Substitutions in a nanobody against a DUF1858 domain-containing protein

Target, DUF1858 domain-containing protein: MKVTEKTTLKKILNKKNVEEILAKNGVPCLSCPMAQFEIDKLEIGEVCKMYDLDLEKILKELNLPDGRRVKNNG

Starting nanobody, numbered sequentially along its chain: QVQLVETGGGLVQAGGSLRLSCAASGSTVSFRTIGWFRQAPGKEREFVATIFWSDGSTYYADSVKGRFTISRDNGKNMVYLQMHSLKPEDTAIYYCAAKKPLEGISAEDFAYWGQGTQVTVSS

Backbone model:
Amino acid sequence: MKVTEKTTLKKILNKKNVEEILAKNGVPCLSCPMAQFEIDKLEIGEVCKMYDLDLEKILKELNLPDGRRVKNNG
Amino acid sequence: QVQLVETGGGLVQAGGSLRLSCAASGSTVSFRTIGWFRQAPGKEREFVATIFWSDGSTYYADSVKGRFTISRDNGKNMVYLQMHSLKPEDTAIYYCAAKKPLEGISAEDFAYWGQGTQVTVSS
């Protein structure tokens, strides 16, 4: 699945190993109880705009292959 | 930014009912989640209820569950707190506030606040 600025946070969480990527880039906790009420419709682009986060960096990292890489991303 | 105005406070007998209204204005989708807090004399502000903009899901403090109902009218940017079975312990200034996206429900997680409306429940 390719992640874009319009991908909902819930769909992003279906990908493996994304929580660390989101946390290190400043995205608020998505697995916390209160977040569950918002993630269905909230898009990653909206979160980045509101929190002034680097959307392009986040999208690039989220679109890397599963975390099976032996070395750096490629 | 977001501007919030509460109305509907007043004096009511124990066991009675009261409906608070919160008129929200402003221009950001990220602040459309509205919650209610209250502050009794000598106490910290405490969370009462919130309604989430995304799907209208509601969440209540245990102390008001089953007695209070939060609802909204999206066409008028109005959020309501219907209070039933009021107790003297519900006496407080009630504030509506706009929630930051993805944060929790502590007071620090709400960015804009109304002026408050007094609710007094007599025994």

All structures and binding effects here are predictions from modelled interfaces, not measurements.

Variant 1. Can you tell whether leucine in place of Phe52, with arginine in place of Ser54, improves or worsens the starting nanobody's binding? Result: Worsens it, as predicted. In the template (the best design so far), these CDR2 residues both touch the target: Phe52 lies against its Phe37 and Glu38, while Ser54 hydrogen-bonds to its Phe37 backbone and Lys41. The variant cannot be placed reliably, so neither substitution can be singled out.

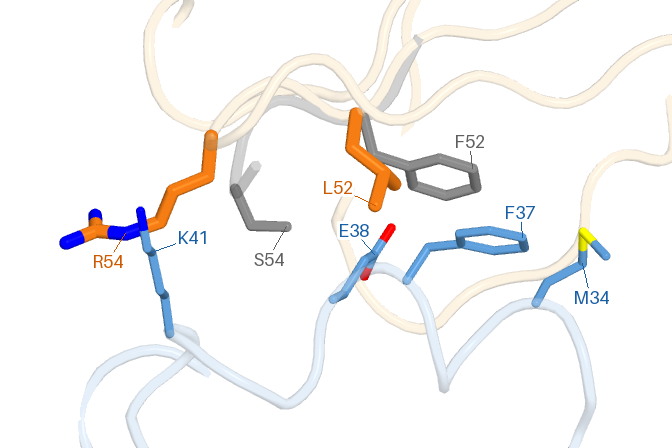
Leu52 and Arg54, overlaid on the template's pose near target Phe37, Glu38 and Lys41, with old side chains gray, new ones orange and target residues blue. Dashes in these pictures mark polar contacts in a single prediction; the text goes by what most predictions agree on, which may be fewer bonds.

Variant 2. Do glutamate in place of Asp55 and valine in place of Gly104 improve binding, or are they a liability? Result: A predicted liability. Asp55 in CDR2 only grazes the target's Phe37, and Gly104 in CDR3 its Met34. Such light contacts do not explain why the binding mode becomes uncertain, though valine may restrict a loop shape that glycine allows.

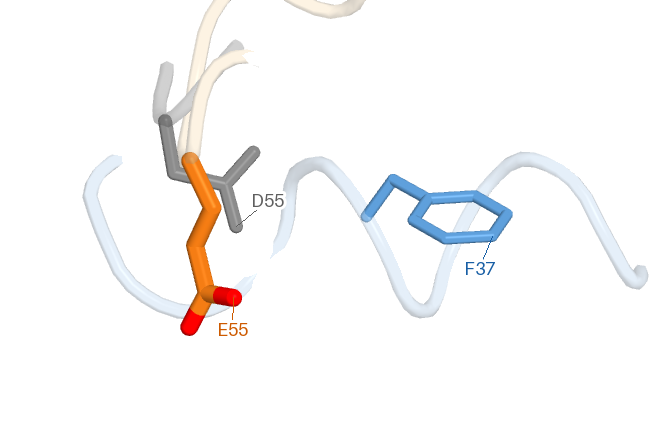
Glutamate in place of Asp55, beside target Phe37.

Variant 3. Does binding get worse or better with isoleucine in place of Phe31 and aspartate in place of Leu102? Result: Worse, most likely. Phe31 in CDR1 rests on the target's Met50, and Leu102 in CDR3 nestles among its Leu9, Pro28, Leu30, Leu42 and Val47. No dependable complex emerges. Burying a charge in that hydrophobic pocket is a plausible cause, although it is not tested alone.

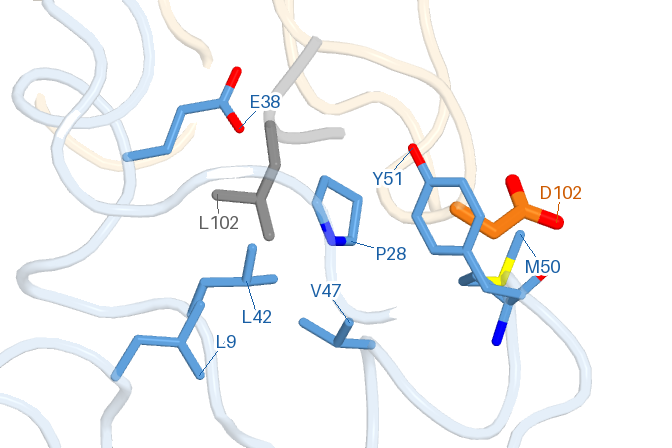
Aspartate in place of Leu102, overlaid on the template's pose among target Leu9, Pro28, Leu42 and Val47.

Variant 4. Can you tell whether isoleucine in place of Thr33, with threonine in place of Tyr59, improves or worsens binding? Result: Worsens it, in the model. Thr33 in CDR1 just reaches the target's Glu38, while Tyr59 in CDR2 covers its Met34. The variant's position is uncertain. Threonine may be too short to replace an aromatic ring against methionine.

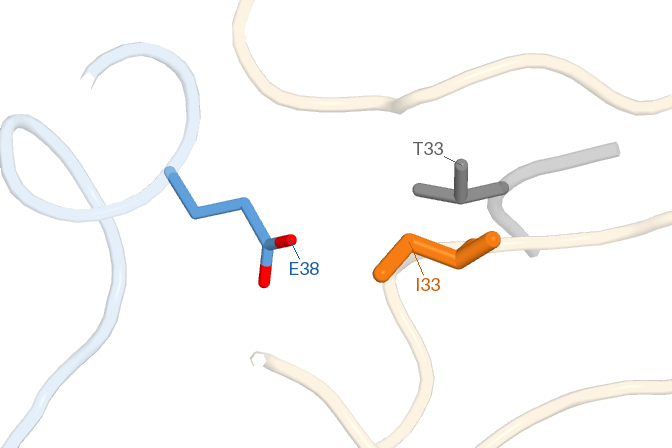
Isoleucine in place of Thr33, beside target Glu38.

Variant 5. Do arginine in place of Ser54 and serine in place of Asp55 improve binding, or are they a liability? Result: They greatly improve predicted binding. Arg54 lies along the target's Lys41 and Leu42 and forms salt bridges with its Glu43 and Glu46. Ser55 touches target Lys41 and takes over the hydrogen bond that Ser54 made to the target's Phe37 backbone. Elsewhere, the binder's Phe31 gains contact with target Lys49, and its Lys100 with target Met50 and Tyr51.

The pair seems to add charge pairing while preserving a backbone bond. Arg54 also appears in variant 1, so its partner substitution evidently matters. This variant becomes the template.

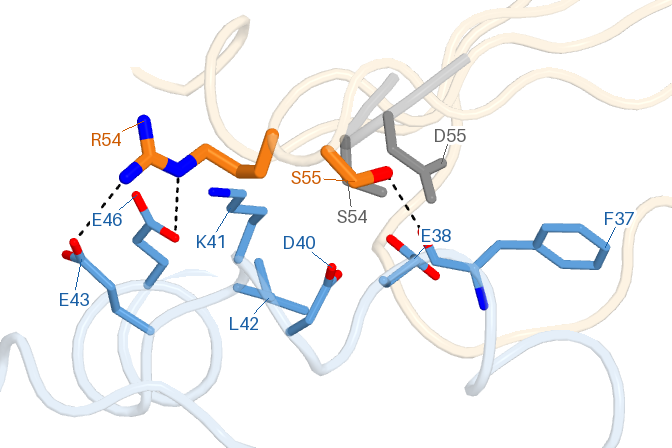
Arg54 and Ser55 near target Phe37, Lys41, Glu43 and Glu46.

Variant 6. Does binding get worse or better with glycine in place of Phe31 and leucine in place of Glu103? Result: Much worse, most likely. The template's Phe31 touches target Glu46, Lys49 and Met50, while Glu103 in CDR3 only brushes target Met34 and Tyr51. The variant removes a ring and a charge together, and without a trustworthy pose their effects cannot be separated.

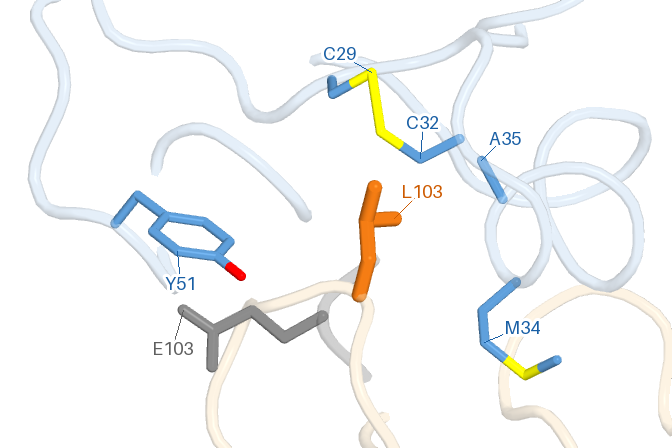
Leucine in place of Glu103, overlaid on the template's pose near target Met34 and Tyr51.

Variant 7. Can you tell whether histidine in place of Phe52, with aspartate in place of Leu102, improves or worsens binding? Result: Worsens it sharply, by prediction. Phe52 lies on the target's Phe37 and Glu38, and Leu102 fills its hydrophobic pocket. Both become more polar, and no reliable complex is found. As in variant 3, aspartate probably suits that pocket poorly.

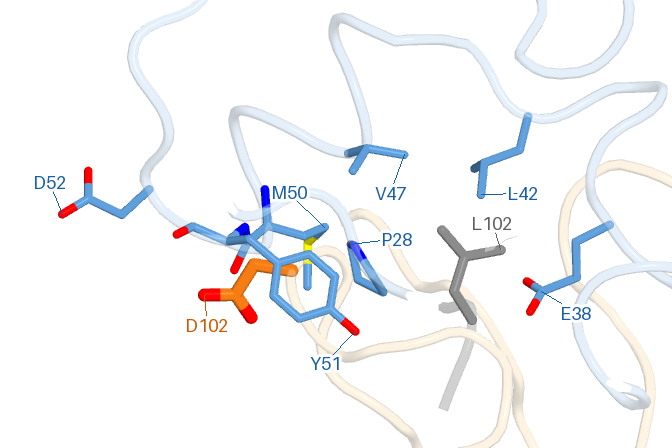
Aspartate in place of Leu102, overlaid on the template's pose near target Pro28, Leu42 and Val47.

Variant 8. Do valine in place of Ser55 and alanine in place of Ser57 improve binding, or are they a liability? Result: A large predicted liability. Both CDR2 serines hydrogen-bond to the backbone of the target's Phe37. Neither replacement has a hydroxyl, which may be why the model no longer settles on a binding mode.

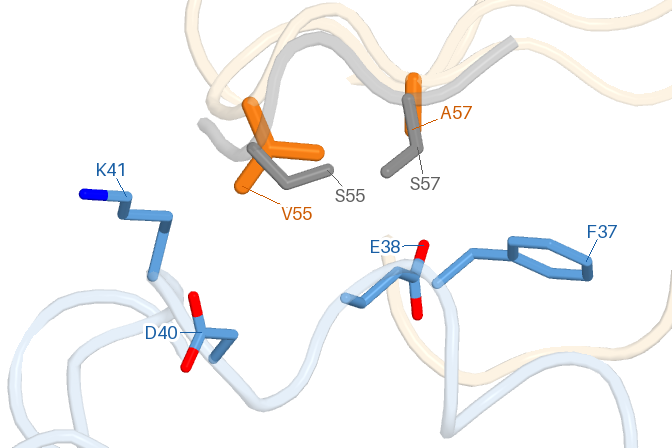
Val55 and Ala57 near target Phe37 and Lys41.

Variant 9. Does binding get worse or better with valine in place of Phe52 and proline in place of Ile105? Result: Far worse, most likely. Phe52 meets the target's Phe37 and Glu38, and Ile105 in CDR3 leans on its Met34. The new pose is unreliable. Valine may lack the necessary reach, or proline may distort the loop.

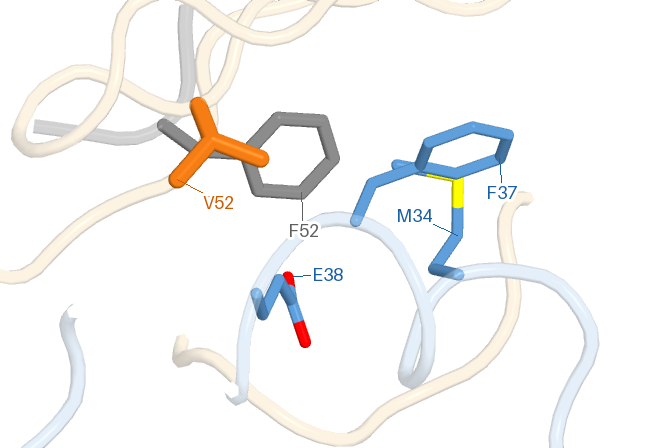
Valine in place of Phe52, near target Met34, Phe37 and Glu38.

Variant 10. Can you tell whether glutamine in place of Phe52, with proline in place of Leu102, improves or worsens binding? Result: Worsens it greatly, in the model, which finds no convincing placement. Glutamine brings a polar group to where Phe52 meets the target's Phe37. Proline has less reach than Leu102 into the pocket and lacks a backbone NH, which could cost the hydrogen bond to target Glu38.

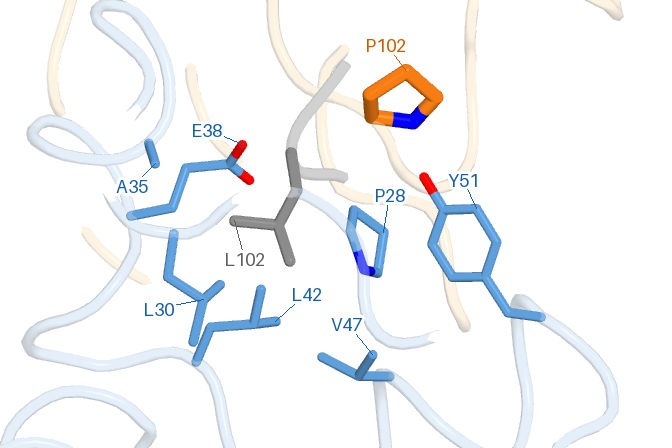
Proline in place of Leu102, overlaid on the template's pose near target Pro28, Leu30, Glu38 and Leu42.

Variant 11. Do glycine in place of Phe31 and methionine in place of Phe52 improve binding, or are they a liability? Result: They improve predicted binding. Met52 keeps the contacts with target Phe37 and Glu38, perhaps because it is long, flexible and nonpolar. Gly31 gives up target Glu46 and Lys49 and only skims Met50, while the binder's Leu102 loses some packing against target Glu38.

These contacts do not explain the gain. They do show that a ring at binder position 31 is dispensable here, which casts suspicion on Leu103 in variant 6. This variant becomes the template.

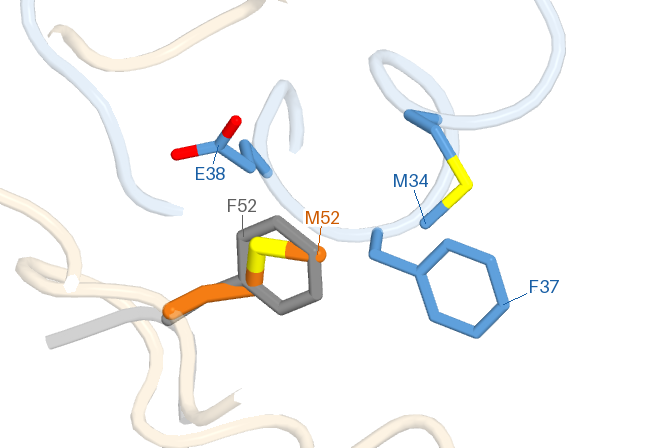
Methionine in place of Phe52, near target Met34, Phe37 and Glu38.

Variant 12. Does binding get worse or better with alanine in place of Ser30 and histidine in place of Glu103? Result: Much worse, most likely. Ser30 in CDR1 hardly touches the target's Met50, and Glu103 only skims its Met34 and Tyr51. These contacts leave the loss of a dependable pose unexplained, although Glu103 does hydrogen-bond to target Tyr51 in the starting design.

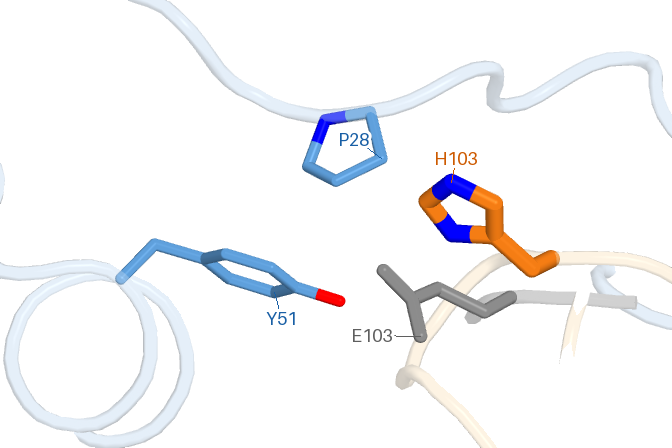
Histidine in place of Glu103, near target Pro28 and Tyr51.

Variant 13. Can you tell whether leucine in place of Gly31, with tyrosine in place of Ser55, improves or worsens binding? Result: Worsens it markedly, by prediction. Leu31 gains contact with the target's Glu46, Lys49 and Met50. Tyr55 still touches target Lys41 and hydrogen-bonds to Glu46, but gives up serine's bond to the Phe37 backbone.

Meanwhile, the binder's Met52 loses target Phe37, and its Trp53 loses target Leu42 and Glu46. The larger side chains may be displacing CDR2, so that the new contacts come at the expense of more useful ones.

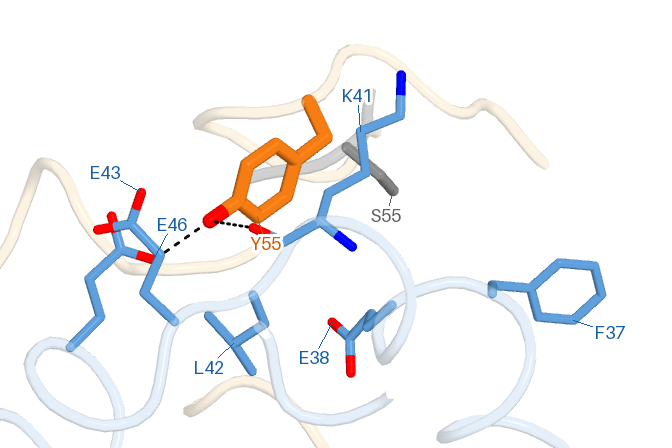
Tyrosine in place of Ser55, near target Phe37, Lys41 and Glu46.

Variant 14. Do leucine in place of Tyr59 and leucine in place of Gly104 improve binding, or are they a liability? Result: A severe predicted liability. In the template, Tyr59 spans the target's Met34 and Phe37, and Gly104 sits at the edge of its Met34. The variant has no secure placement. Losing the ring or crowding CDR3 could each be responsible, echoing variants 4 and 2.

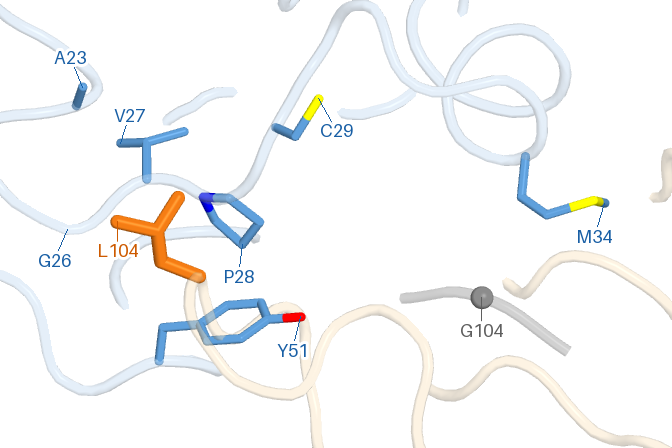
Leucine in place of Gly104, overlaid on the template's pose near target Pro28, Cys29 and Met34.

Variant 15. Does binding get worse or better with alanine in place of Ser57 and lysine in place of Pro101? Result: Far worse, most likely. Ser57 hydrogen-bonds to the target's Phe37 backbone, while Pro101 in CDR3 touches target Leu42 and bonds through its backbone to target Tyr51. The modelled complex becomes doubtful, possibly because one loop loses a hydroxyl and the other its rigid proline.

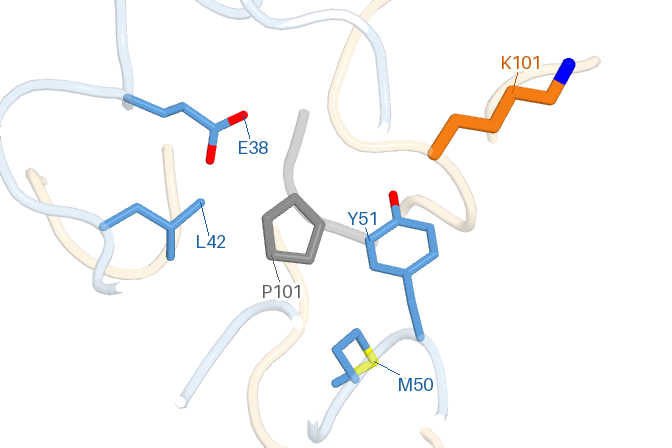
Lysine in place of Pro101, overlaid on the template's pose near target Leu42, Met50 and Tyr51.

Variant 16. Can you tell whether tryptophan in place of Met52, with leucine in place of Ile105, improves or worsens binding? Result: Worsens it greatly, in the model. Met52 fits against the target's Phe37 and Glu38, and Ile105 against its Met34. Both replacements are hydrophobic, yet no reliable pose remains. Shape may be the issue, since tryptophan is much bulkier and leucine branches differently.

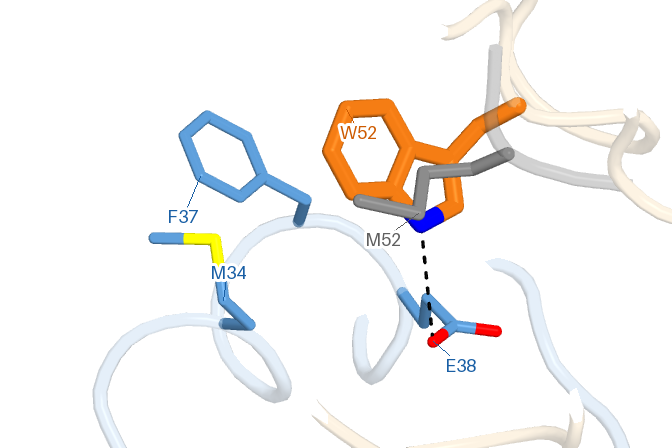
Tryptophan in place of Met52, near target Met34, Phe37 and Glu38.

Variant 17. Do serine in place of Tyr59 and tyrosine in place of Pro101 improve binding, or are they a liability? Result: A major predicted liability, with the binding mode left unresolved. Serine is probably too small to cover the target's Met34 and Phe37 as Tyr59 does. Tyrosine may also crowd the spot where Pro101 meets the target's Leu42 and Tyr51.

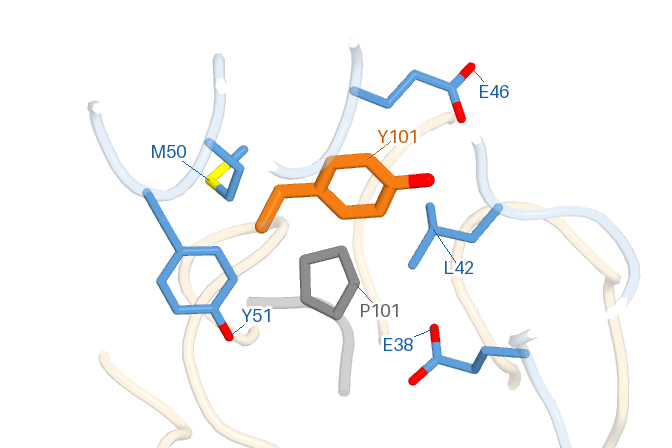
Tyrosine in place of Pro101, overlaid on the template's pose near target Leu42, Met50 and Tyr51.

Variant 18. Does binding get worse or better with aspartate in place of Ser55 and arginine in place of Glu103? Result: Much worse, most likely. Restoring Asp55 removes the hydroxyl that bonds to the target's Phe37 backbone, and Arg103 reverses a charge beside target Tyr51. Either could account for the lack of a credible pose.

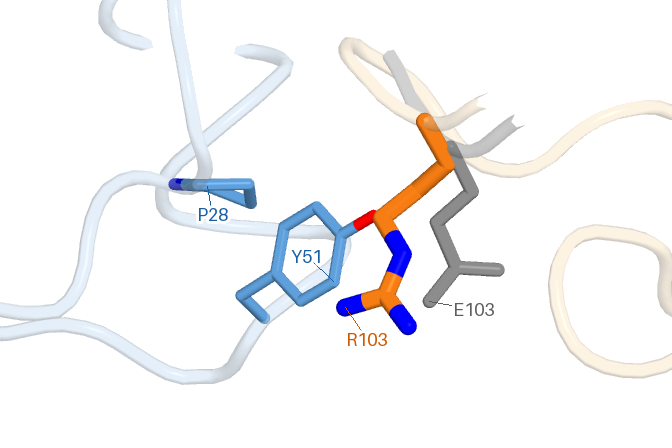
Arginine in place of Glu103, near target Pro28 and Tyr51.

Variant 19. Can you tell whether asparagine in place of Ser30, with tryptophan in place of Arg32, improves or worsens binding? Result: Improves it, as predicted. In CDR1, Asn30 grazes the target's Met50 just as serine does, and Trp32 replaces arginine against that same methionine, which a broad aromatic face may suit better. In CDR3, Lys100 gains a hydrogen bond to the target's Met50 backbone, and Glu103 regains one to its Tyr51. The credit cannot be divided between the substitutions, and both are kept.

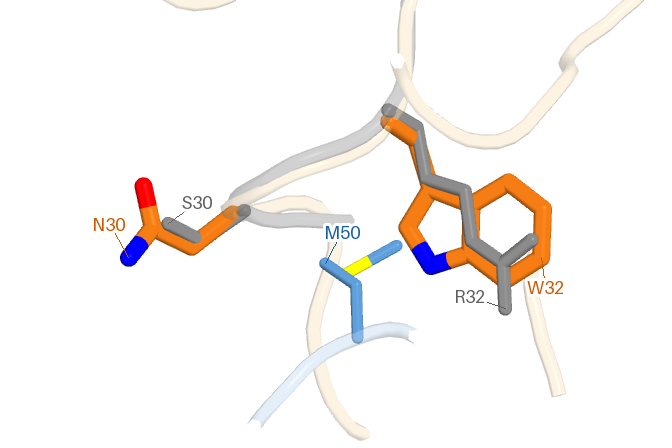
Trp32 and Asn30 beside target Met50.

Variant 19 is the best design overall, with a confidently modelled interface and far better predicted binding than the start. It carries Asn30, Gly31, Trp32, Met52, Arg54 and Ser55.

Final sequence: QVQLVETGGGLVQAGGSLRLSCAASGSTVNGWTIGWFRQAPGKEREFVATIMWRSGSTYYADSVKGRFTISRDNGKNMVYLQMHSLKPEDTAIYYCAAKKPLEGISAEDFAYWGQGTQVTVSS

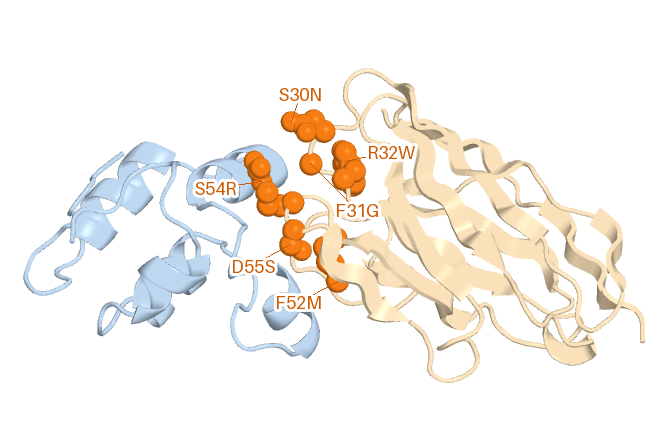
The whole final complex, with the target pale blue, the binder pale orange and side chains that differ from the start as orange spheres.

What does this target want from a binder? Because substitutions come in pairs, preferences at single positions are inferences. The predictions favor a leucine at binder position 102, filling the pocket lined by target Leu9, Pro28, Leu30, Ala35, Leu42 and Val47 and bonding through its backbone to Glu38. Around it, they favor keeping Pro101, Glu103 and Gly104, with Lys100 and an aromatic Trp32 against target Met50.

The target's Met34 and Phe37 appear to want well-fitted nonpolar surfaces, supplied by the binder's Met52, Tyr59 and Ile105. Small hydroxyl side chains at binder positions 55 and 57 suit the target's Phe37 backbone, while Trp53 covers target Leu42 and Arg54 pairs with target Glu46.

The predictions argue against charge or proline at binder position 102, short, polar or oversized residues at 52, and loss of the serine hydroxyls or the Tyr59 ring. They also disfavor added bulk at 55 or 104, and show no need for a large side chain at 31.